Researcher: The target is a membrane targeting/translocation system protein from Methanosarcinaceae, possibly one domain of it: MPYPIIDSHCHLDFPKFNPDREEAIHRARKAGVVGMVNSGISLKGNRMSLELAEKNEDIHASLGLSPDIGRGGTDDVINSILSQIEDNAGKAVAIGEAGLDFQDCKTNEERERQTASFKKVIELAKDLEKPLVVHARMAEAEVLELVRNVDTVIYHCYSGSPETMQEIVDAGYYISLATLVCFSEHHQALAAEVPPENLLLETDSPFLSPRKGRNEPAYIVDSIPVVAQLKEMKPAEIARTVTGNARRIFKI

The starting nanobody is: QVQLVESGGGMVQPGGSLRLSCAASGFTLNEYFMSWVRRAPGKGPEWVSTILERRGFTYYADSVKGRFTISRDNAKNTLYLQMNSLKPEDTALYYCARALGFESLKTGSYHWGQGTQVTVSS

Structure prediction before any mutation:
């Protein structure tokens, strides 16, 4: 019997799903996935995320602005995305993915531009009273300083230190662990440490597959027994806890 | 189309170092699991190291842990293997390999380069 589970972060809009997007959704449902939060990162991706949510009661849209666009996009593109988010927020469960990726920034100017665009997304999330889904790479503590006045923050695919994770948890925020937990000792250590009430699970599909080939929301089920073992909890209890967290956070 | 070209192999004494490179073309290296695999004389393929797509986390076979470092330069679309404290047992043809998922590391379902020879001997 499958455990009901929500994939808190996926990219079903990405081109890697063009050949079999509908089949991937059906496989997820058969595996016990009861909700999929699809995170847009661009003008086109946000529109597709909204379309998926409109057509499927178990798919929910998050509207974002990627760190890459924030770093290198024109003001016109960035402002168009911000307007799209504001105009469509009533149809979204969250704002994001947005944030900082200093792994890809080569200069202080690039970091500053990325930070400036992220601050604009933070203000939208606060004004619209929506959960903020953040991307943080080589910038986890910096993101935390910027988002402290936001009511609800989820670190998607958290990969930072256990120390910064504790600070995030102490702020009342959430840690989402991707299917990396199935094969990454670092992420397994994070899974063992994070309090269950602050935990979400996700695939980040089409990326980070624990199996042969492309990742997909159905593969979130591979994380359940791994996390359960690490926390010395029953698989059903883990699934129930993280699904309950996602329902409360995203109001789904 | 998809090409992987390994270089940097050669002959080195035990305890020496080499840096292998793998130039990738026809795809974005950062969007795939990228691995080094080696084939020693008389043996089948042996997984050496993997770097994950996007996040850059790394994994190593026990036989090379602490001595080898996998890395990549996304701007140059190039994968590297820094090999230190080399042993005669490291003698092998080294391949750069592309995969889509973690289980592909176990099955050997890779898109492969031509390989570069590493020989460690006195």
């Amino acid at each position: 019997m499958p455990y009901p589970i929500i994939d808190s972060h996926c990219h079903l809009d990405f081109p890697k799903f063009n050949p079999d997007r509908e089949e991937a959704i059906h496989r997820a449902r058969k595996a016990g996935v009861v909700g999929m939060v699809n995170s847009g990162i661009s003008l086109k991706g946000n529109r597709m995320s909204l379309e998926l949510a409109e057509k499927n009661e178990d798919i929910h849209a998050s509207l974002g602005l990627s760190p890459d666009i924030g770093r290198g996009g024109t003001d016109d593109v960035i402002n168009s995305i911000l307007s799209q988010i504001e105009d469509n927020a009533g149809k979204a469960v969250a704002i994001g993915e947005a944030g900082l990726d200093f792994q890809d920034c080569k200069t202080n100017e690039e970091r500053e531009r990325q930070t400036a665009s992220f601050k604009k997304v933070i203000e939208l999330a606060k004004d619209l009273e929506k959960p903020l889904v953040v991307h943080a790479r080589m910038a986890e503590a910096e993101v935390l300083e910027l988002v402290r006045n936001v009511d609800t923050v989820i670190y998607h695919c958290y990969s930072g230190s256990p120390e910064t994770m504790q600070e995030i948890v102490d702020a009342g925020y959430y840690i989402s662990l991707a299917t990396l937990v199935c094969f990454s000792e670092h992420h397994q250590a994070l899974a063992a440490e994070v309090p269950p009430e602050n935990l979400l699970l996700e695939t980040d599909s089409p990326f980070l597959s624990p199996r042969k080939g492309r990742n997909e929301p159905a593969y979130i089920v591979d994380s359940i027994p791994v996390v359960a073992q690490l926390k010395e909890m029953k698989p059903a209890e883990i699934a129930r806890t993280v699904t309950g967290n996602a329902r409360r956070i995203f109001k789904i | 189309q998809v090409q992987l070209v390994e270089s940097g192999g050669g002959m080195v004494q035990p305890g020496g170092s080499l840096r292998l490179s793998c130039a990738a073309s026809g795809f974005t290296l950062n969007e795939y699991f990228m691995s080094w695999v080696r084939r020693a004389p008389g043996k089948g393929p042996e997984w050496v190291s993997t770097i994950l797509e996007r996040r850059g986390f790394t994994y190593y076979a026990d036989s090379v842990k602490g001595r080898f470092t996998i890395s990549r330069d996304n701007a140059k679309n190039t994968l590297y293997l820094q090999m230190n404290s080399l042993k005669p047992e490291d003698t092998a043809l080294y391949y750069c390999a592309r995969a889509l998922g973690f289980e592909s590391l176990k099955t050997g379902s890779y898109h492969w380069g031509q390989g570069t020879q590493v020989t460690v001997s006195s």

With each chain numbered sequentially, where does the nanobody sit?

Modeller: Mostly on target loops. Its CDR3 follows the target's S209 to G213, CDR2 covers F207, L208 and a patch including R137, F183 and H187, and CDR1 reaches K16. The structures are computer models, and all binding effects are predicted from them rather than measured. Each mutant is compared with the reference, the best design so far.

Researcher: Is T107F a good or bad idea for binding?

Modeller: A bad idea; predicted binding drops. The binder's T107, in CDR3, only grazes target K212. With phenylalanine there is no reliable pose, so trouble accommodating the ring is only a guess.

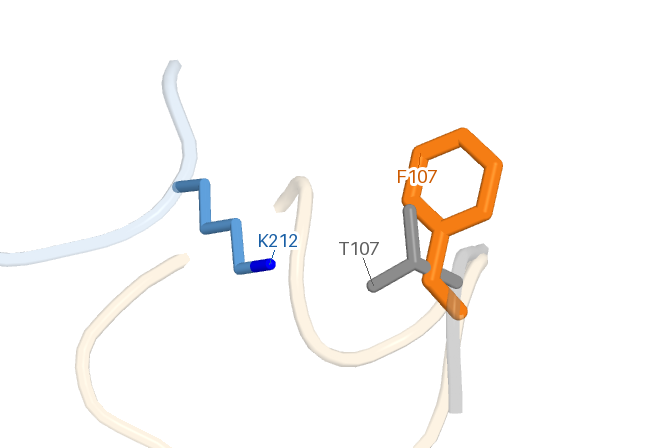
T107F beside target K212, with the old side chain gray, the new one orange and target residues blue. Only one of the repeated predictions is pictured each time, with dashes for its possible hydrogen bonds; the discussion ignores those that don't recur across predictions.

Researcher: Would ordering T107V give me a better binder?

Modeller: No, a predicted equivalent, so the reference stays. Valine has no lasting target contact, though binder L100 gains a backbone hydrogen bond with target G213. Threonine's hydroxyl seems dispensable.

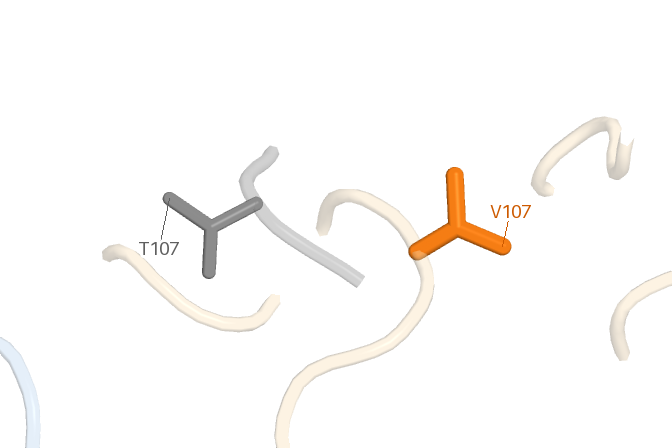
T107V, with the old binder laid onto the new pose and no target residue near enough to draw.

Researcher: Will E53W let the binder engage more strongly?

Modeller: No, far less strongly, the prediction says. In CDR2, E53 rests against target F207 and hydrogen-bonds to the backbone of L208. The mutant cannot be placed with confidence; a bulky indole probably suits that polar contact poorly.

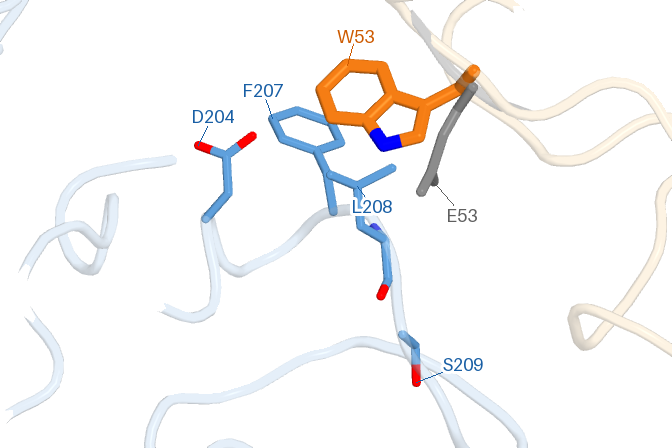
E53W laid onto the earlier pose, near target D204, F207, L208 and S209.

Researcher: With G101D, is binding tightened or loosened?

Modeller: Loosened, by the look of the model. G101 in CDR3 brushes target S209, R211 and G213, and aspartate leaves the pose uncertain. The loop may need glycine's small size or backbone freedom.

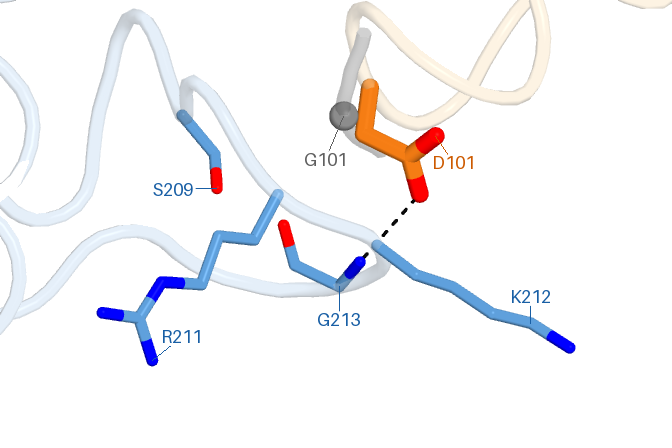
G101D near target S209, R211, K212 and G213.

Researcher: If the reference acquires E53D, which way does binding move?

Modeller: Upward, the model predicts, and this becomes the reference. Aspartate keeps the contact with target F207 and the bond to L208's backbone. Elsewhere, binder L100 gains a backbone bond with target G213 and packing against R214, while binder Y59 stops packing against target S184. The shorter acid may let the loops settle better.

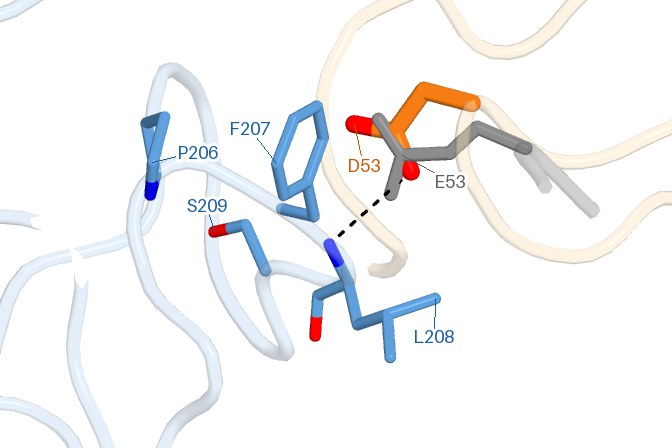
E53D beside target P206, F207, L208 and S209.

Researcher: Good idea or bad, E31W?

Modeller: Bad; computed binding falls steeply. E31 in CDR1 lies against target K16 and hydrogen-bonds to it through its own backbone. Tryptophan gives no trustworthy pose. Added bulk or losing an acid near lysine could be responsible.

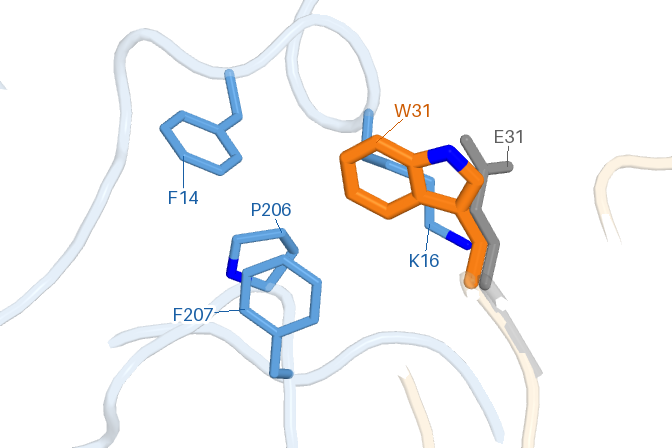
E31W laid onto the earlier pose, near target F14, K16, P206 and F207.

Researcher: Would R55D give me a better binder than I have now?

Modeller: No, it is predicted to be worse. R55 in CDR2 packs against target C157 and bonds to its backbone. Aspartate loses both contacts, keeps its own backbone bond to target R137 and touches L208. It also sits near target D204, where like charges may repel. New links from binder G56 to target Q103 and binder D73 to target K106 apparently don't compensate.

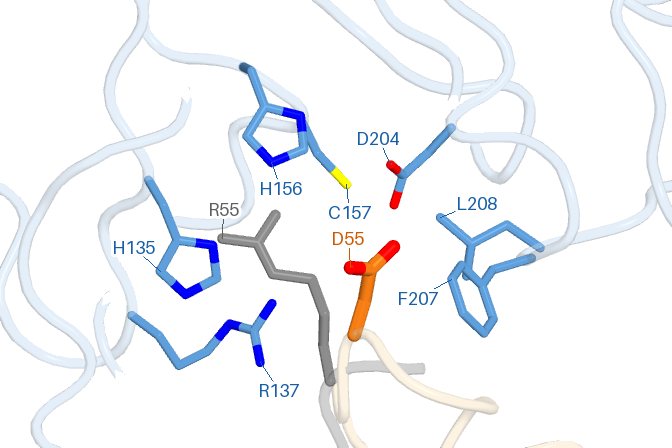
R55D with target residues including R137, C157, D204 and L208.

Researcher: Will L100F strengthen engagement?

Modeller: No, modelled binding is much weaker. L100 in CDR3 nestles against target G213 and R214. Phenylalanine keeps the packing and backbone bond at G213 but loses R214, perhaps because a rigid ring cannot follow that surface.

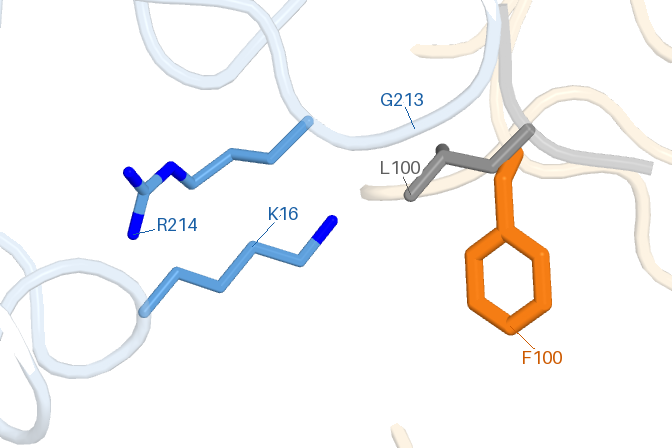
L100F near target K16, G213 and R214.

Researcher: Does R55S tighten or loosen binding?

Modeller: It loosens it, in the prediction. Serine keeps the backbone bond to target R137 and exchanges the C157 contacts for L208. Binder L52, G56 and Y59 gain contacts, but L100 loses target R214. Serine is neutral, so repulsion cannot explain both results at 55.

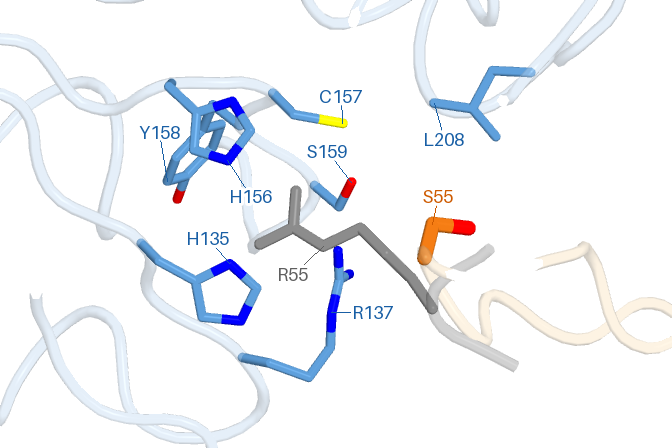
R55S with target residues including R137, H156, C157 and L208.

Researcher: Suppose the reference takes L100W. Where does binding go?

Modeller: Downward is the expectation. Tryptophan preserves leucine's contacts with target G213 and R214 and adds K16. The contacts don't explain the decline; touching more of the target guarantees nothing.

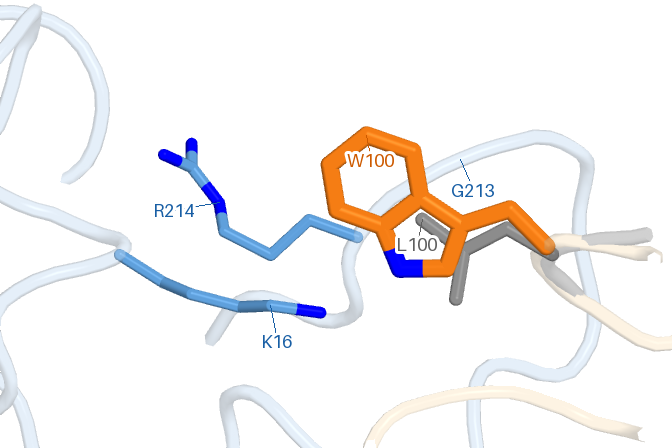
L100W near target K16, G213 and R214.

Researcher: Is D53Y a good idea?

Modeller: No, predicted affinity drops sharply. Aspartate fits against target F207 while bonding to L208's backbone, whereas tyrosine yields no dependable pose. As with tryptophan, a large aromatic appears unsuited here.

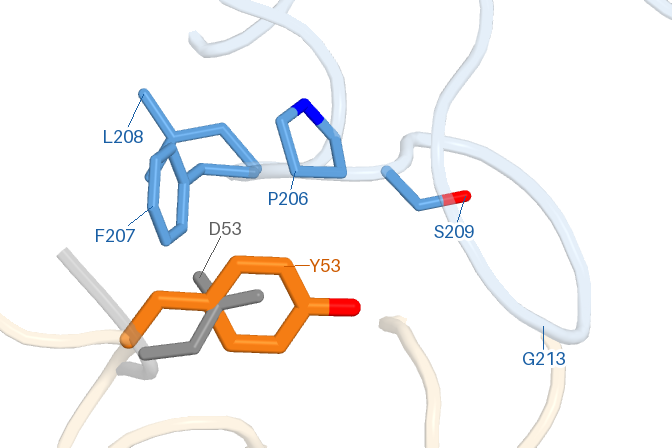
D53Y laid onto the earlier pose, near target P206, F207, L208, S209 and G213.

Researcher: Would ordering F57A improve on the reference?

Modeller: No, expect a far worse binder. F57 in CDR2 spans target R137, S159, L180 and H187. The alanine mutant has no convincing pose, plausibly because a methyl cannot cover that broad patch.

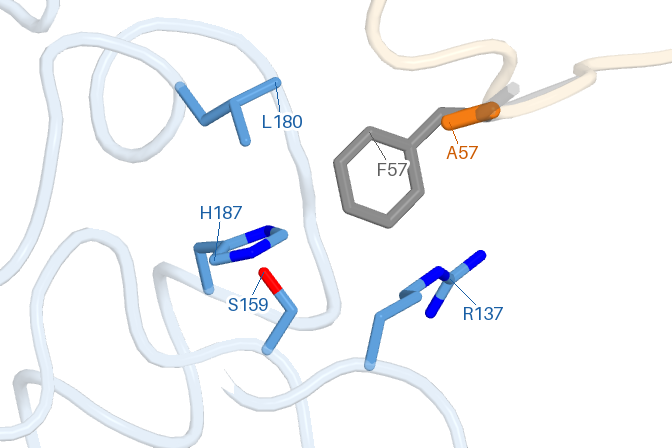
F57A laid onto the earlier pose, near target R137, S159, L180 and H187.

Researcher: Will the binder hold more strongly with L100V?

Modeller: No, less strongly, as modelled. Valine retains the backbone bond and packing at target G213 but loses R214, possibly for lack of reach.

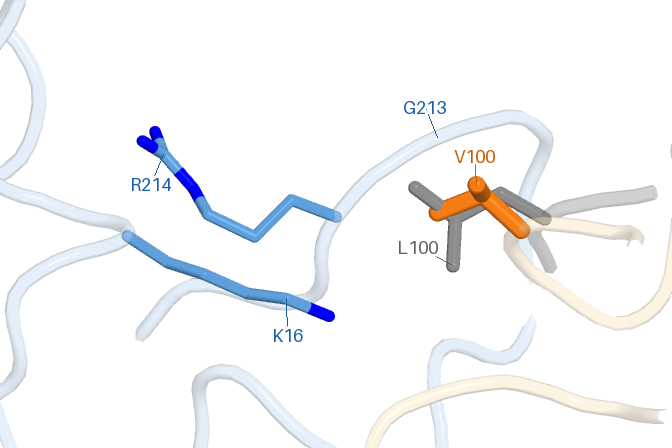
L100V near target K16, G213 and R214.

Researcher: With S109D, tighter or looser?

Modeller: Tighter, by the prediction, so it joins E53D in the reference. Serine in CDR3 only skims target K212, while aspartate forms a salt bridge with it, the likely source of the gain. Binder R55 also picks up a bond to target H156's backbone.

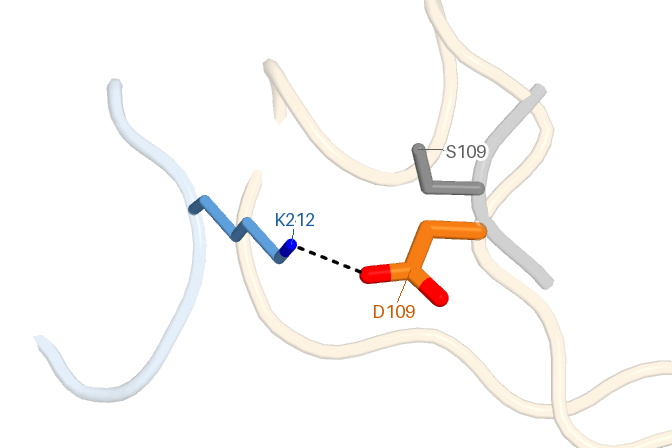
S109D beside target K212.

Researcher: If we add F102S, which direction does binding take?

Modeller: Far downward, in the model. F102 in CDR3 lies against target F183 and P210, with backbone-to-backbone bonds to S209 and R211. Serine still touches both and keeps the S209 bond, but trades the R211 bond for one to P210's backbone. Binder E31 gains a backbone bond to target K16, and binder R55 loses its bond to target C157. Serine presumably buries much less hydrophobic surface than the ring.

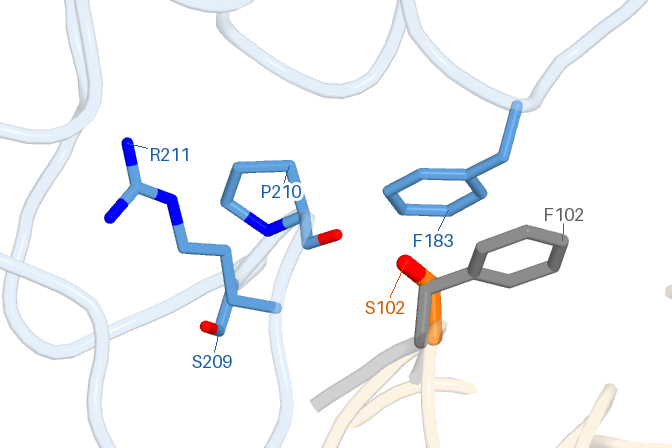
F102S near target F183, S209, P210 and R211.

Researcher: And R55G, good idea or bad?

Modeller: Good; predicted affinity rises, and the mutation is carried forward. Arginine's bonds to the backbones of target A136, H156 and C157 disappear, along with its packing, but the backbone bond to R137 survives. Binder E31 gains a backbone bond to target K16, and binder L52 meets target L208. Since aspartate and serine both fare worse than arginine, shortening alone is no explanation. Glycine may permit a backbone shape the others resist.

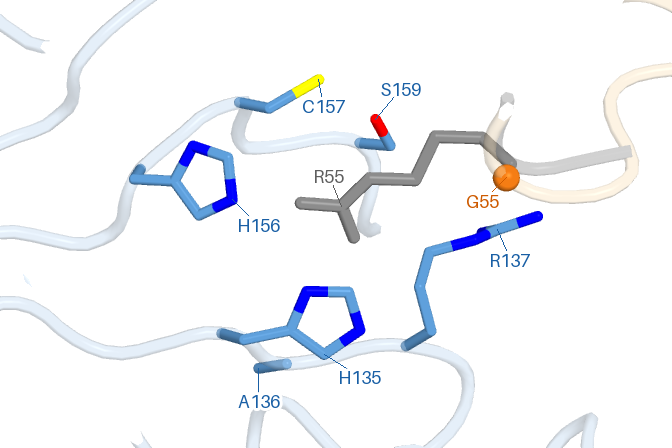
R55G with target residues including A136, R137, H156 and C157.

Researcher: Would L100I get me a better binder?

Modeller: No, a far worse one, by the prediction. Isoleucine keeps the packing and backbone bond at target G213 but loses R214. It matches leucine in size, so the branching position probably matters, though the contacts don't explain why it costs more than valine.

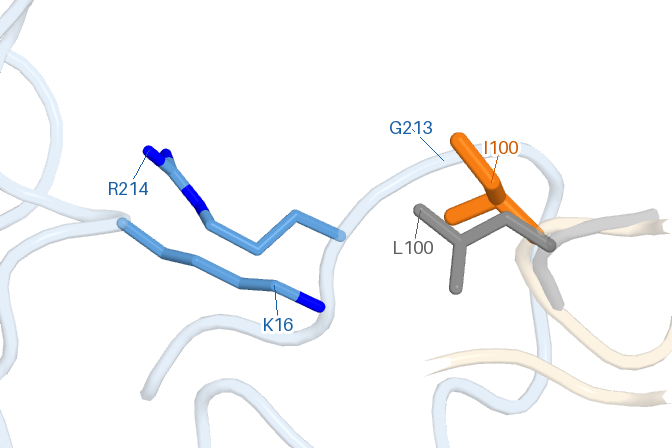
L100I near target K16, G213 and R214.

Researcher: Which design is best overall?

Modeller: The one carrying E53D, R55G and S109D, with a confidently modelled interface and far better predicted binding than the start: QVQLVESGGGMVQPGGSLRLSCAASGFTLNEYFMSWVRRAPGKGPEWVSTILDRGGFTYYADSVKGRFTISRDNAKNTLYLQMNSLKPEDTALYYCARALGFESLKTGDYHWGQGTQVTVSS

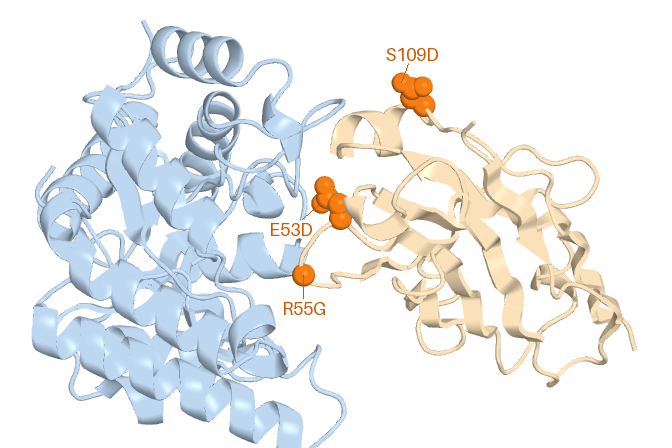
The final complex, target pale blue and binder pale orange, with side chains that differ from the start as orange spheres.

Researcher: What does this target want from a binder?

Modeller: The predictions favor phenylalanine at binder 57, over the target's L180 and H187 patch, and at 102, against target F183 and P210. They favor leucine at 100 against target G213 and R214, and aspartates at 53, by target L208's backbone, and 109, opposite target K212. Glycine does best of the residues tried at 55 and 101, as does glutamate at 31. In the final model, binder R54 also forms salt bridges with target E97 and D204, though no mutant tests them.

The predictions argue against large aromatics at binder 31, 53, 100 and 107, early-branching side chains at 100, aspartate at 55 or 101, serine at 55, and small replacements for the rings at 57 and 102.